# Minibinder design against proteasome assembly chaperone 3

The target is proteasome assembly chaperone 3 from Ogataea.

Target sequence: MSTTNIVKSVEPSFGAPFDIVLTLSKTKPLKENINTVPITVHISTEPNADLGCYVYSIVDTRTPSENPQIYQTLLNNASETLVDLGKRLGQLVSKKYLVPSYVSLSGQVSMQDFMGLIQETFALIEENWKINND

Starting binder sequence: SSAFIAMLKKEIKGMSKKQLEQFLQQTRNMEYAAKKAIEEGKGGSSALEALADFDLELLEAFEKLIEDQLKKLRKNQ

Structure prediction before any mutation:
Amino acid sequence: MSTTNIVKSVEPSFGAPFDIVLTLSKTKPLKENINTVPITVHISTEPNADLGCYVYSIVDTRTPSENPQIYQTLLNNASETLVDLGKRLGQLVSKKYLVPSYVSLSGQVSMQDFMGLIQETFALIEENWKINND
Amino acid sequence: SSAFIAMLKKEIKGMSKKQLEQFLQQTRNMEYAAKKAIEEGKGGSSALEALADFDLELLEAFEKLIEDQLKKLRKNQ
Repeated sequence: MSTTNIVKSVEPSFGAPFDIVLTLSKTKPLKENINTVPITVHISTEPNADLGCYVYSIVDTRTPSENPQIYQTLLNNASETLVDLGKRLGQLVSKKYLVPSYVSLSGQVSMQDFMGLIQETFALIEENWKINND
Repeated sequence: SSAFIAMLKKEIKGMSKKQLEQFLQQTRNMEYAAKKAIEEGKGGSSALEALADFDLELLEAFEKLIEDQLKKLRKNQ
């Protein structure tokens, strides 16, 4: 399956600027094809900051449901604060697109910063798939 | 979640009146966007839909906390 890497420095309308690296499939996943191609999201608010969290999320397909659960595993938990934020972002990504996700966060991320980076991350994902839509 | 509430409480205690007013407006804009996304259905895949999934109840709790802090600062003028 072909993937695309997106590397960008983002200056959001609200919150601090951040760098983001996305790895996406070239085409938007079909909703009936659950857990087929992961989305990877790496966000840093400071250059050379240590990794604060690294969260894997996956859709639970073992029990049929119109509102499936997202199972999460912590791959790195160096910052308790960033873990909470990374888990939430990973849950949102995997629940919206029904794919596994890898989310890492580095640097300092306030609650206000986090609200802004959610908006910008999803906007960037959707913009990429809109451009590459068949 | 109580973790996000605790983070917010810590952050707003350090903000000026001007910062709180800006944050309050941001929070209200996000609430409005989340409510509109819910009303228009679940067919969209926009950033607005992600905000609705972030938890409208949480955004409403944030608004209340910011308003209360702003009231405290205005009383101490």

All structures and outcomes here are computed predictions, untested by experiment.

## The surface around target M111, M115 and R88

The first mutant is T27V/M30F, on binder helix 2, where T27 grazes target M115 and M30 rests against it. The modelled interface improves, and this becomes the working design. V27 now packs against target M115, while F30 spans M115 and Q119. Fuller nonpolar cover of the methionine is a likely reason, though either mutation could be responsible.

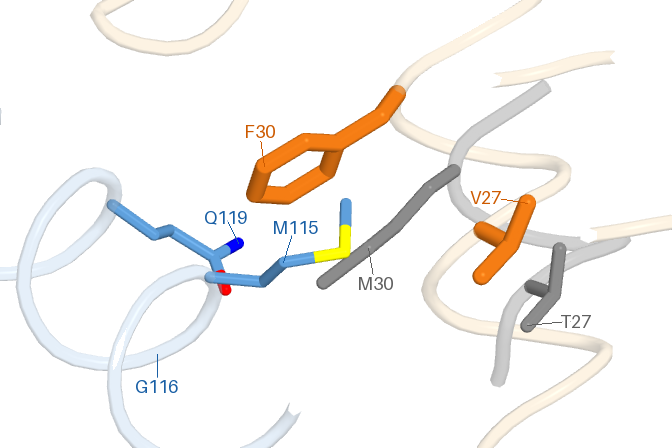
T27V/M30F beside target M115, G116 and Q119, with old side chains gray, new ones orange and target residues blue. Each close-up shows one of several predicted models, with close polar atoms joined by dashes; the description keeps to bonds found in a majority of the models.

In E11Q/M15F, binder E11 lies against target S110 and M111 and hydrogen-bonds to the backbone of M111 and Q112, while loop residue M15 skims Q112. Predicted affinity falls sharply, and no reliable binding pose emerges. A neutral amide may accept backbone hydrogen bonds less well than a carboxylate, or the new ring may crowd the loop.

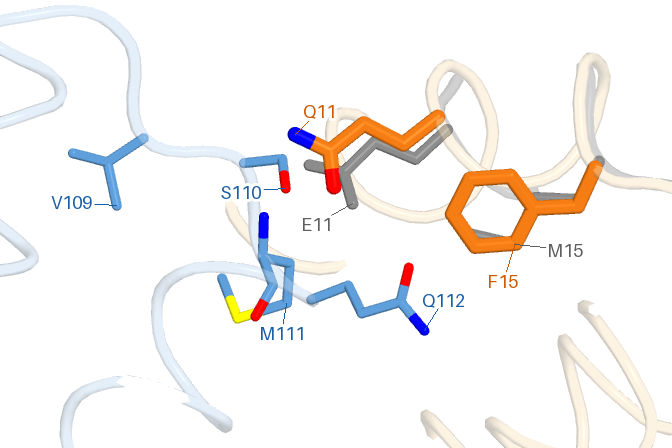
E11Q/M15F laid onto the earlier pose, near target V109, S110, M111 and Q112.

F23Q/L51V changes binder F23, which touches target Q112, and L51, which touches target I118. The modelled interface deteriorates badly, leaving the binder's placement uncertain. Both mutations remove nonpolar bulk, which may support the binder's fold as well as the interface.

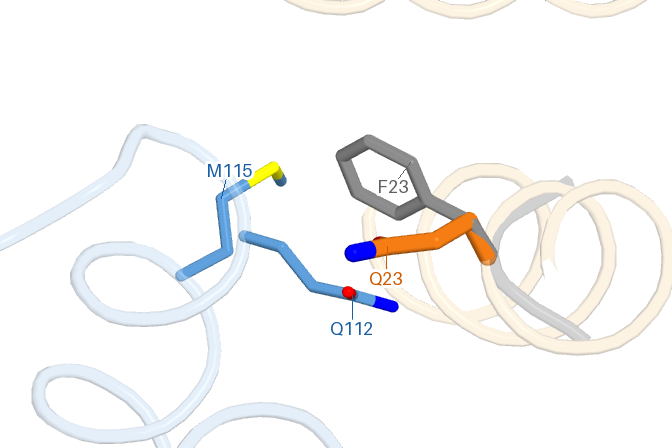
F23Q laid onto the earlier pose, near target Q112 and M115.

On binder helix 3, L51A/F54R replaces residues that both meet target I118. F54 also packs against target R88 and F114, and its backbone hydrogen-bonds to R88. There is a large fall in predicted affinity, with no dependable pose. Lost hydrophobic packing and a positive charge beside target R88 are both plausible causes.

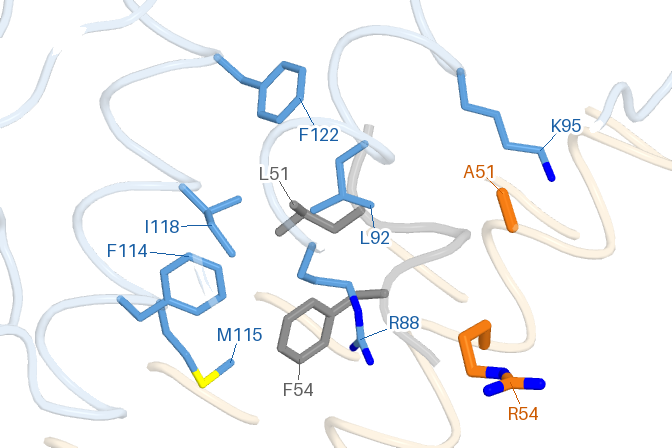
L51A/F54R laid onto the earlier pose, near target R88, F114 and I118.

F4M/F23M exchanges binder rings for methionines: F4 sits on target D84, L85, R88 and M111, and F23 on target Q112. Predicted affinity is about level, so the working design stays. M4 trades target D84 for F114, M23 adds target F14 and M111, and binder F62 leaves target M115. Flexible nonpolar chains seem able to stand in for these rings.

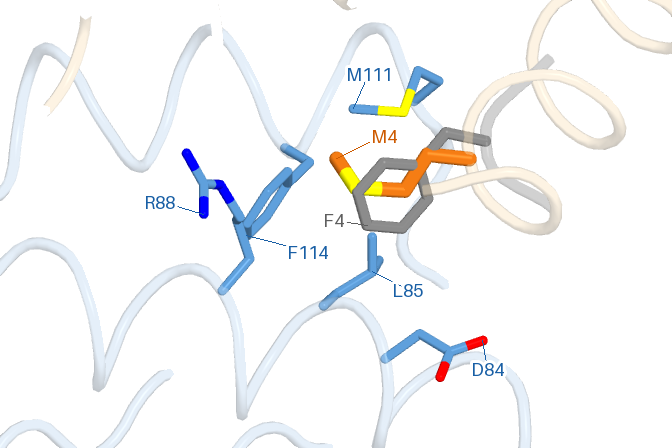
F4M among target D84, L85, R88, M111 and F114.

Q26M/F54Y alters binder Q26, which lies against target F14, and F54, which sits among target R88, F114 and I118. The modelled interface deteriorates. Y54 only brushes target R88, without the backbone hydrogen bond. M26 gains target M115 as binder F62 loses it, and binder F23 gains target M111. The tyrosine hydroxyl may fit poorly in a largely nonpolar site.

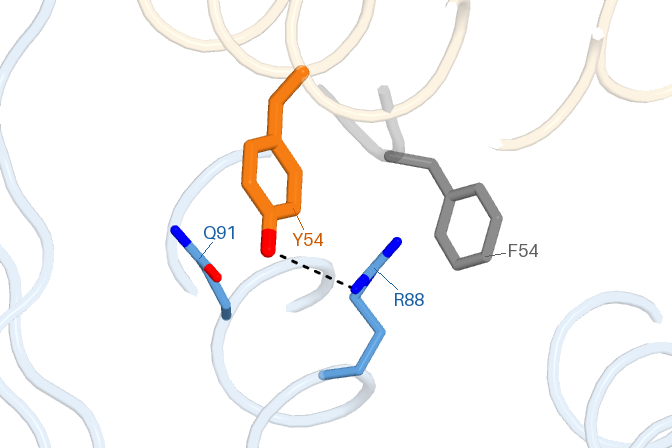
F54Y near target R88 and Q91, with the old binder laid onto the new pose.

E11F/L59N replaces the binder glutamate bonded to the backbone of target M111 and Q112, along with a helix 4 leucine that just reaches target M115. Predicted affinity falls steeply, and the binder finds no convincing position. A phenylalanine side chain cannot make those hydrogen bonds, and asparagine may unsettle the binder's core.

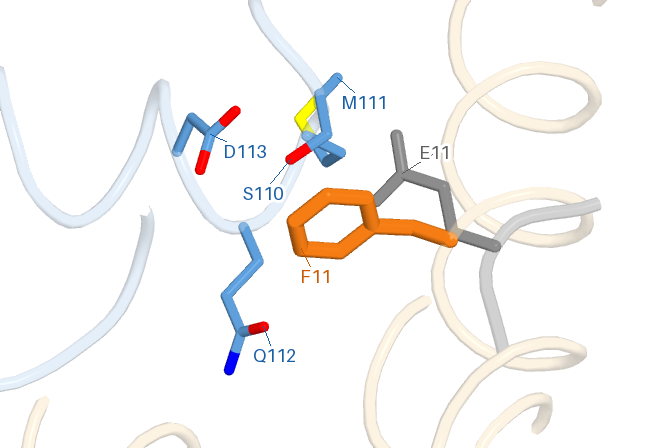
E11F laid onto the earlier pose, near target S110, M111, Q112 and D113.

## The edge at target F14 and Q112

Q22I/F23L changes neighbors on binder helix 2, with Q22 in faint contact with target F14 and F23 against target Q112. The modelled interface deteriorates severely, and the pose is unreliable. Branched leucine may not fill the space as phenylalanine or methionine does, but isoleucine at 22 could also be the cause.

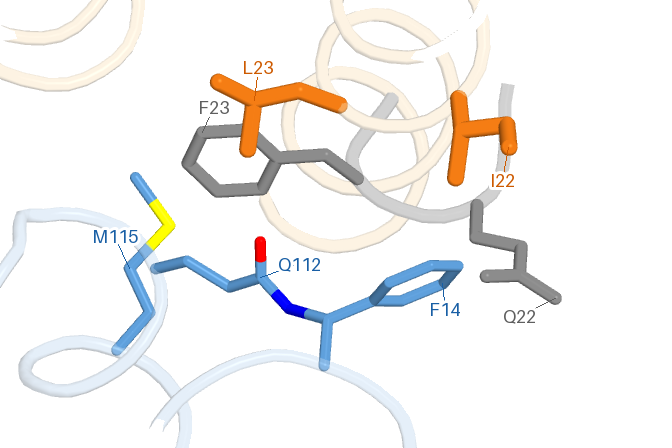
Q22I/F23L near target F14, Q112 and M115.

L8M/Q26M puts methionines where binder L8 meets target M111 and Q26 meets target F14. Predicted affinity hardly moves, and neither mutation is kept. Both contacts persist, and M26 also reaches target M115. This tolerance suggests that F54Y was the costly part of Q26M/F54Y.

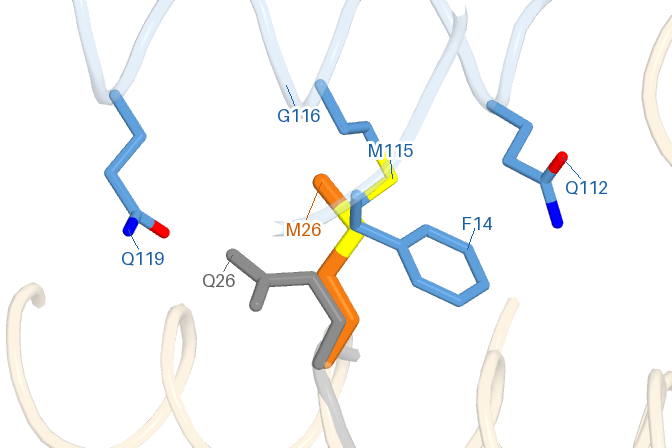
Q26M near target F14, Q112 and M115.

E11Q/F23Y revisits binder E11, bonded to the target backbone at M111 and Q112, and F23, resting on target Q112. The fall in predicted affinity is large, with no trustworthy pose. Every mutant that replaces E11 behaves this way, which suggests its carboxylate matters, although it is never changed alone.

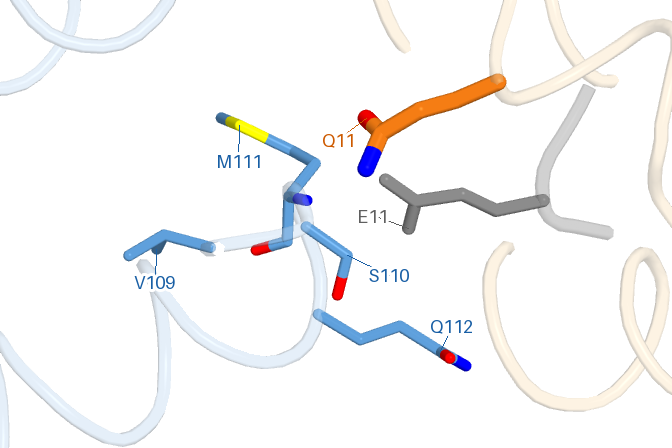
E11Q beside target V109, S110, M111 and Q112.

## The flank at target K96, Q119 and F122

E49D/L73A changes residues on binder helices 3 and 4 that have no consistent target contact. Predicted affinity rises, and both mutations join the working design. D49 lightly touches target K96, A73 stays clear of the interface, and binder E11 gains a hydrogen bond to target S110. The shorter acid may sit better near the lysine, but so faint a contact explains little.

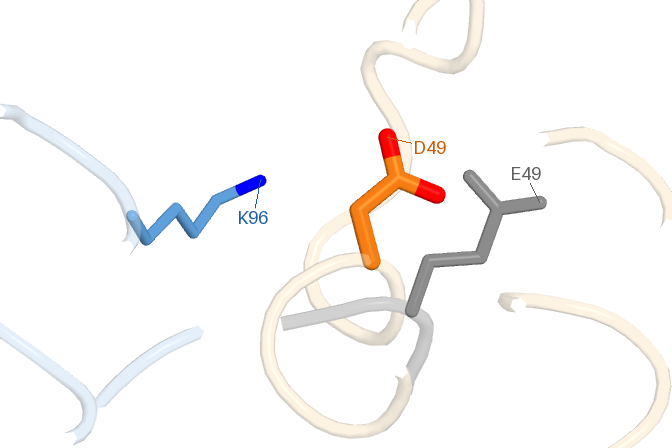
E49D beside target K96.

In Q26R/A50V, binder Q26 touches target F14 and by now hydrogen-bonds to both the backbone and side chain of Q112, while A50 rests on target K96 and F122. The modelled interface is about as good as before, and the working design stands. R26 loses the backbone bond and V50 adds target L92, changes that may offset each other.

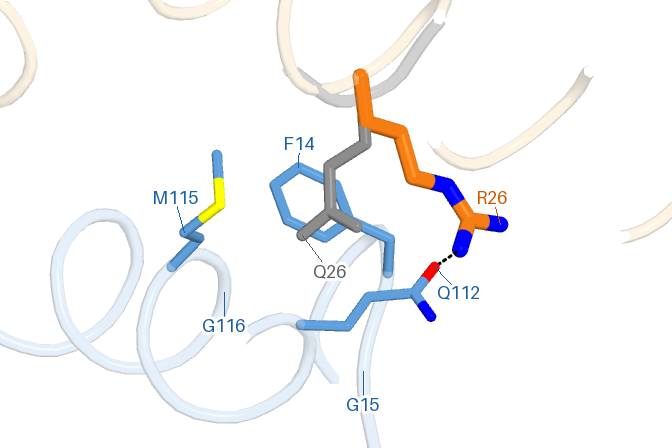
Q26R near target F14, Q112 and M115.

E21Y/F30E changes binder E21, which has no lasting target contact, and F30, which covers target M115, I118 and Q119. Predicted affinity falls. E30 hydrogen-bonds to target Q119 but loses I118, and Y21 remains unengaged. The pose shifts: binder F23 and L48 gain target M115 and K96 respectively, but binder A47 and A50 leave target F122, and A47 also leaves A123. The new polar bond probably cannot repay the lost nonpolar packing.

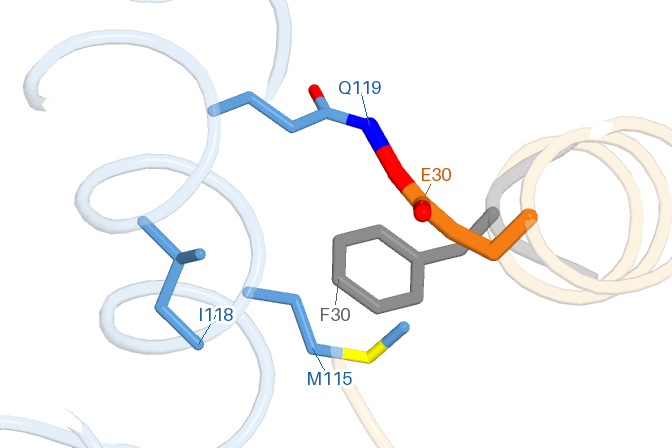
E21Y/F30E at position 30, beside target M115, I118 and Q119.

## Across the interface, from target M111 to F122

L8V/Y32A shortens binder L8, which touches target M111, and Y32, which has no regular target partner. The modelled interface improves, and the pair is carried forward. V8 keeps target M111, A32 stays unengaged, and binder M7 and Q26 gain target S110 and M115 respectively. Binder E11 loses its hydrogen bonds to target S110 and the Q112 backbone. Smaller side chains may let the helices settle differently, though the contacts give no clear answer.

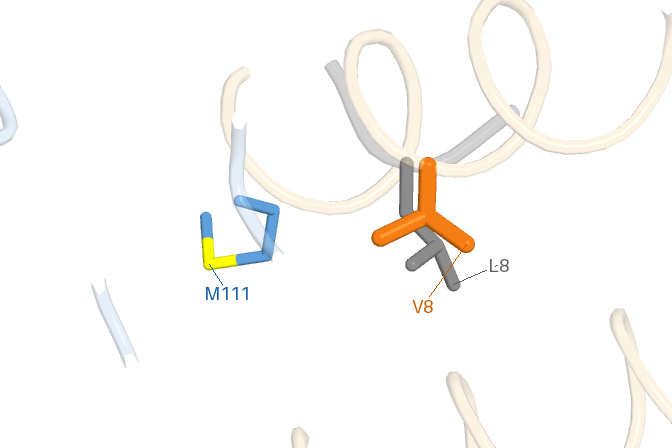
L8V beside target M111.

L48K/D49E acts on binder helix 3, where L48 lies against target Q119 and D49 grazes target K96. Predicted affinity falls. Neither new residue holds a target contact, and binder D53 leaves target K95, although F62 regains target M115. Added positive charge may be unwelcome near the target's lysines, and restoring glutamate may undo an earlier gain.

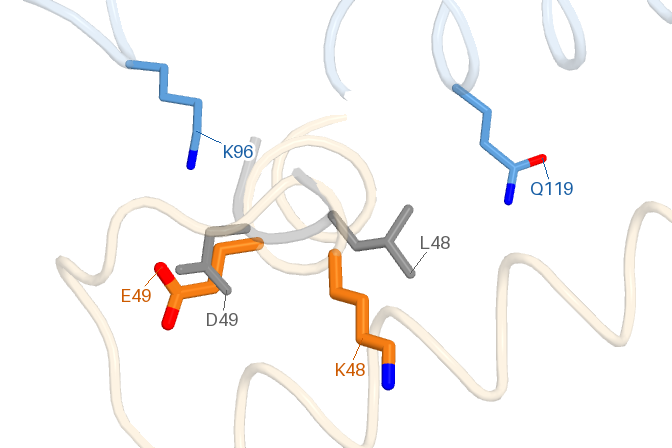
L48K/D49E near target K96 and Q119.

A47V/L58W enlarges binder A47, which sits on target F122 and A123, and L58, which skims target R88. The modelled interface deteriorates greatly, and no credible pose remains. Crowding at either site is a possible cause.

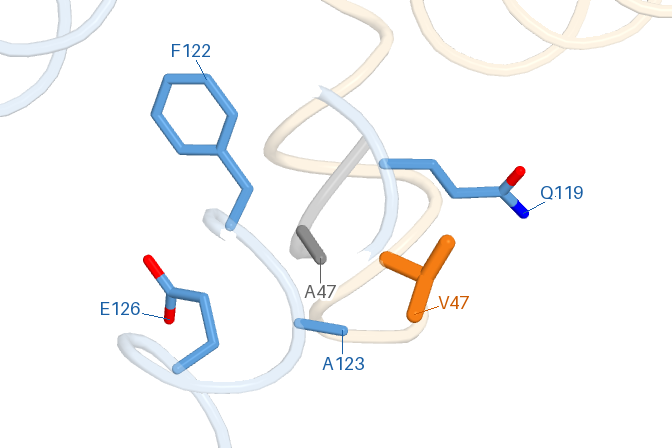
A47V near target Q119, F122, A123 and E126.

M7A/Q26K replaces binder M7, which spans target T81, L85, S110 and M111, and Q26, which touches target F14 and M115 and hydrogen-bonds to Q112. Predicted affinity falls a long way, and the binder cannot be placed reliably. Since methionine and arginine were tolerated at 26, the gap left by M7A is the likelier cause.

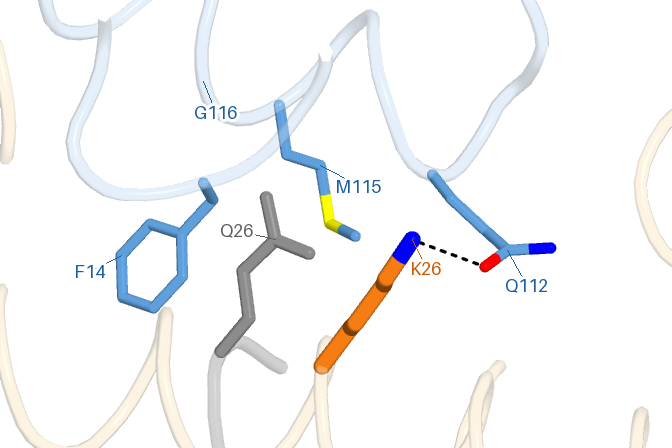
Q26K near target F14, Q112, M115 and G116.

Q22H/A50L changes binder Q22, now against target F14, and A50, against target K96 and F122. The modelled interface deteriorates. Both positions keep their partners, but binder F30 leaves target I118 and D53 leaves target K95. D53 gains a backbone hydrogen bond to target R88, and binder F62 gains target M115. Leucine may nudge helix 3 in a way that the smaller valine does not, though histidine could contribute.

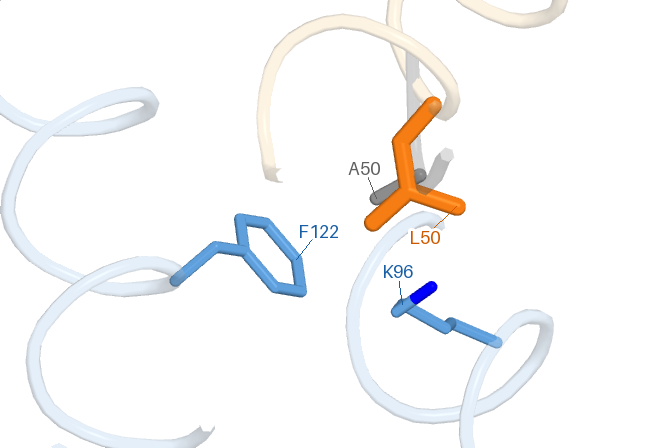
A50L beside target K96 and F122.

I5V/L48D alters binder I5, which lacks a stable target contact, and L48, which rests on target Q119. Predicted affinity rises, and this becomes the working design. V5 remains off the interface, D48 only brushes Q119, and binder F62 gains target M115 as Q26 loses it. The contacts do not explain the gain. Taken with L48K/D49E, it may reflect a preference for negative charge near target K95 and K96.

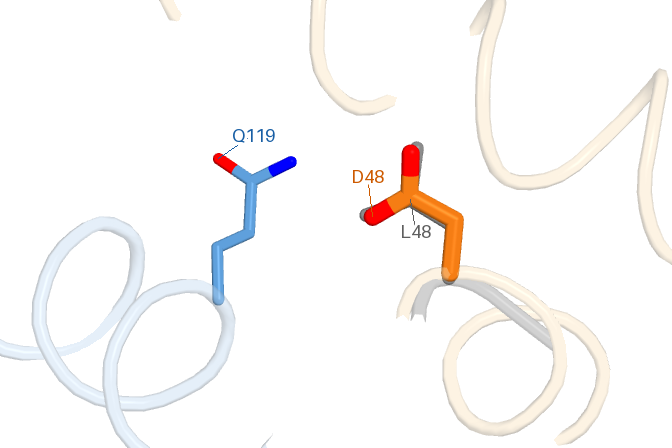
L48D beside target Q119.

## The whole interface

The best design carries I5V/L8V/T27V/M30F/Y32A/L48D/E49D/L73A, and its predicted affinity is far above that of the starting binder.

Final binder sequence: SSAFVAMVKKEIKGMSKKQLEQFLQQVRNFEAAAKKAIEEGKGGSSADDALADFDLELLEAFEKLIEDQLKKARKNQ

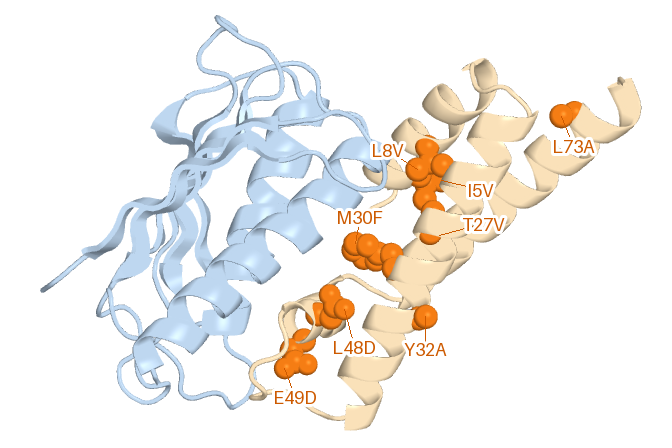
The final complex, with the target pale blue, the binder pale orange and side chains that differ from the start as orange spheres.

The predictions favor nonpolar cover of target L85, M111, M115 and I118. Binder F4, M7 and V8 gather around target M111, while V27, F30 and F62 cover target M115, and F54 lies against target R88 and I118. Positions 4 and 23 appear to accept phenylalanine or methionine. Among polar groups, the predictions favor glutamate at 11, bonded to the backbone of target M111, whereas the bonds from Q26 to target Q112 seem more dispensable. On helix 3, they favor small residues at 47 and 50 against target F122, with aspartates at 48 and 49.

Because the mutations came in pairs, these preferences are inferences. On that evidence, the changes to avoid in the binder are replacing E11, truncating M7, putting a charged or more polar group at 30 or 54, placing lysine at 48, and crowding the helix that faces target F122.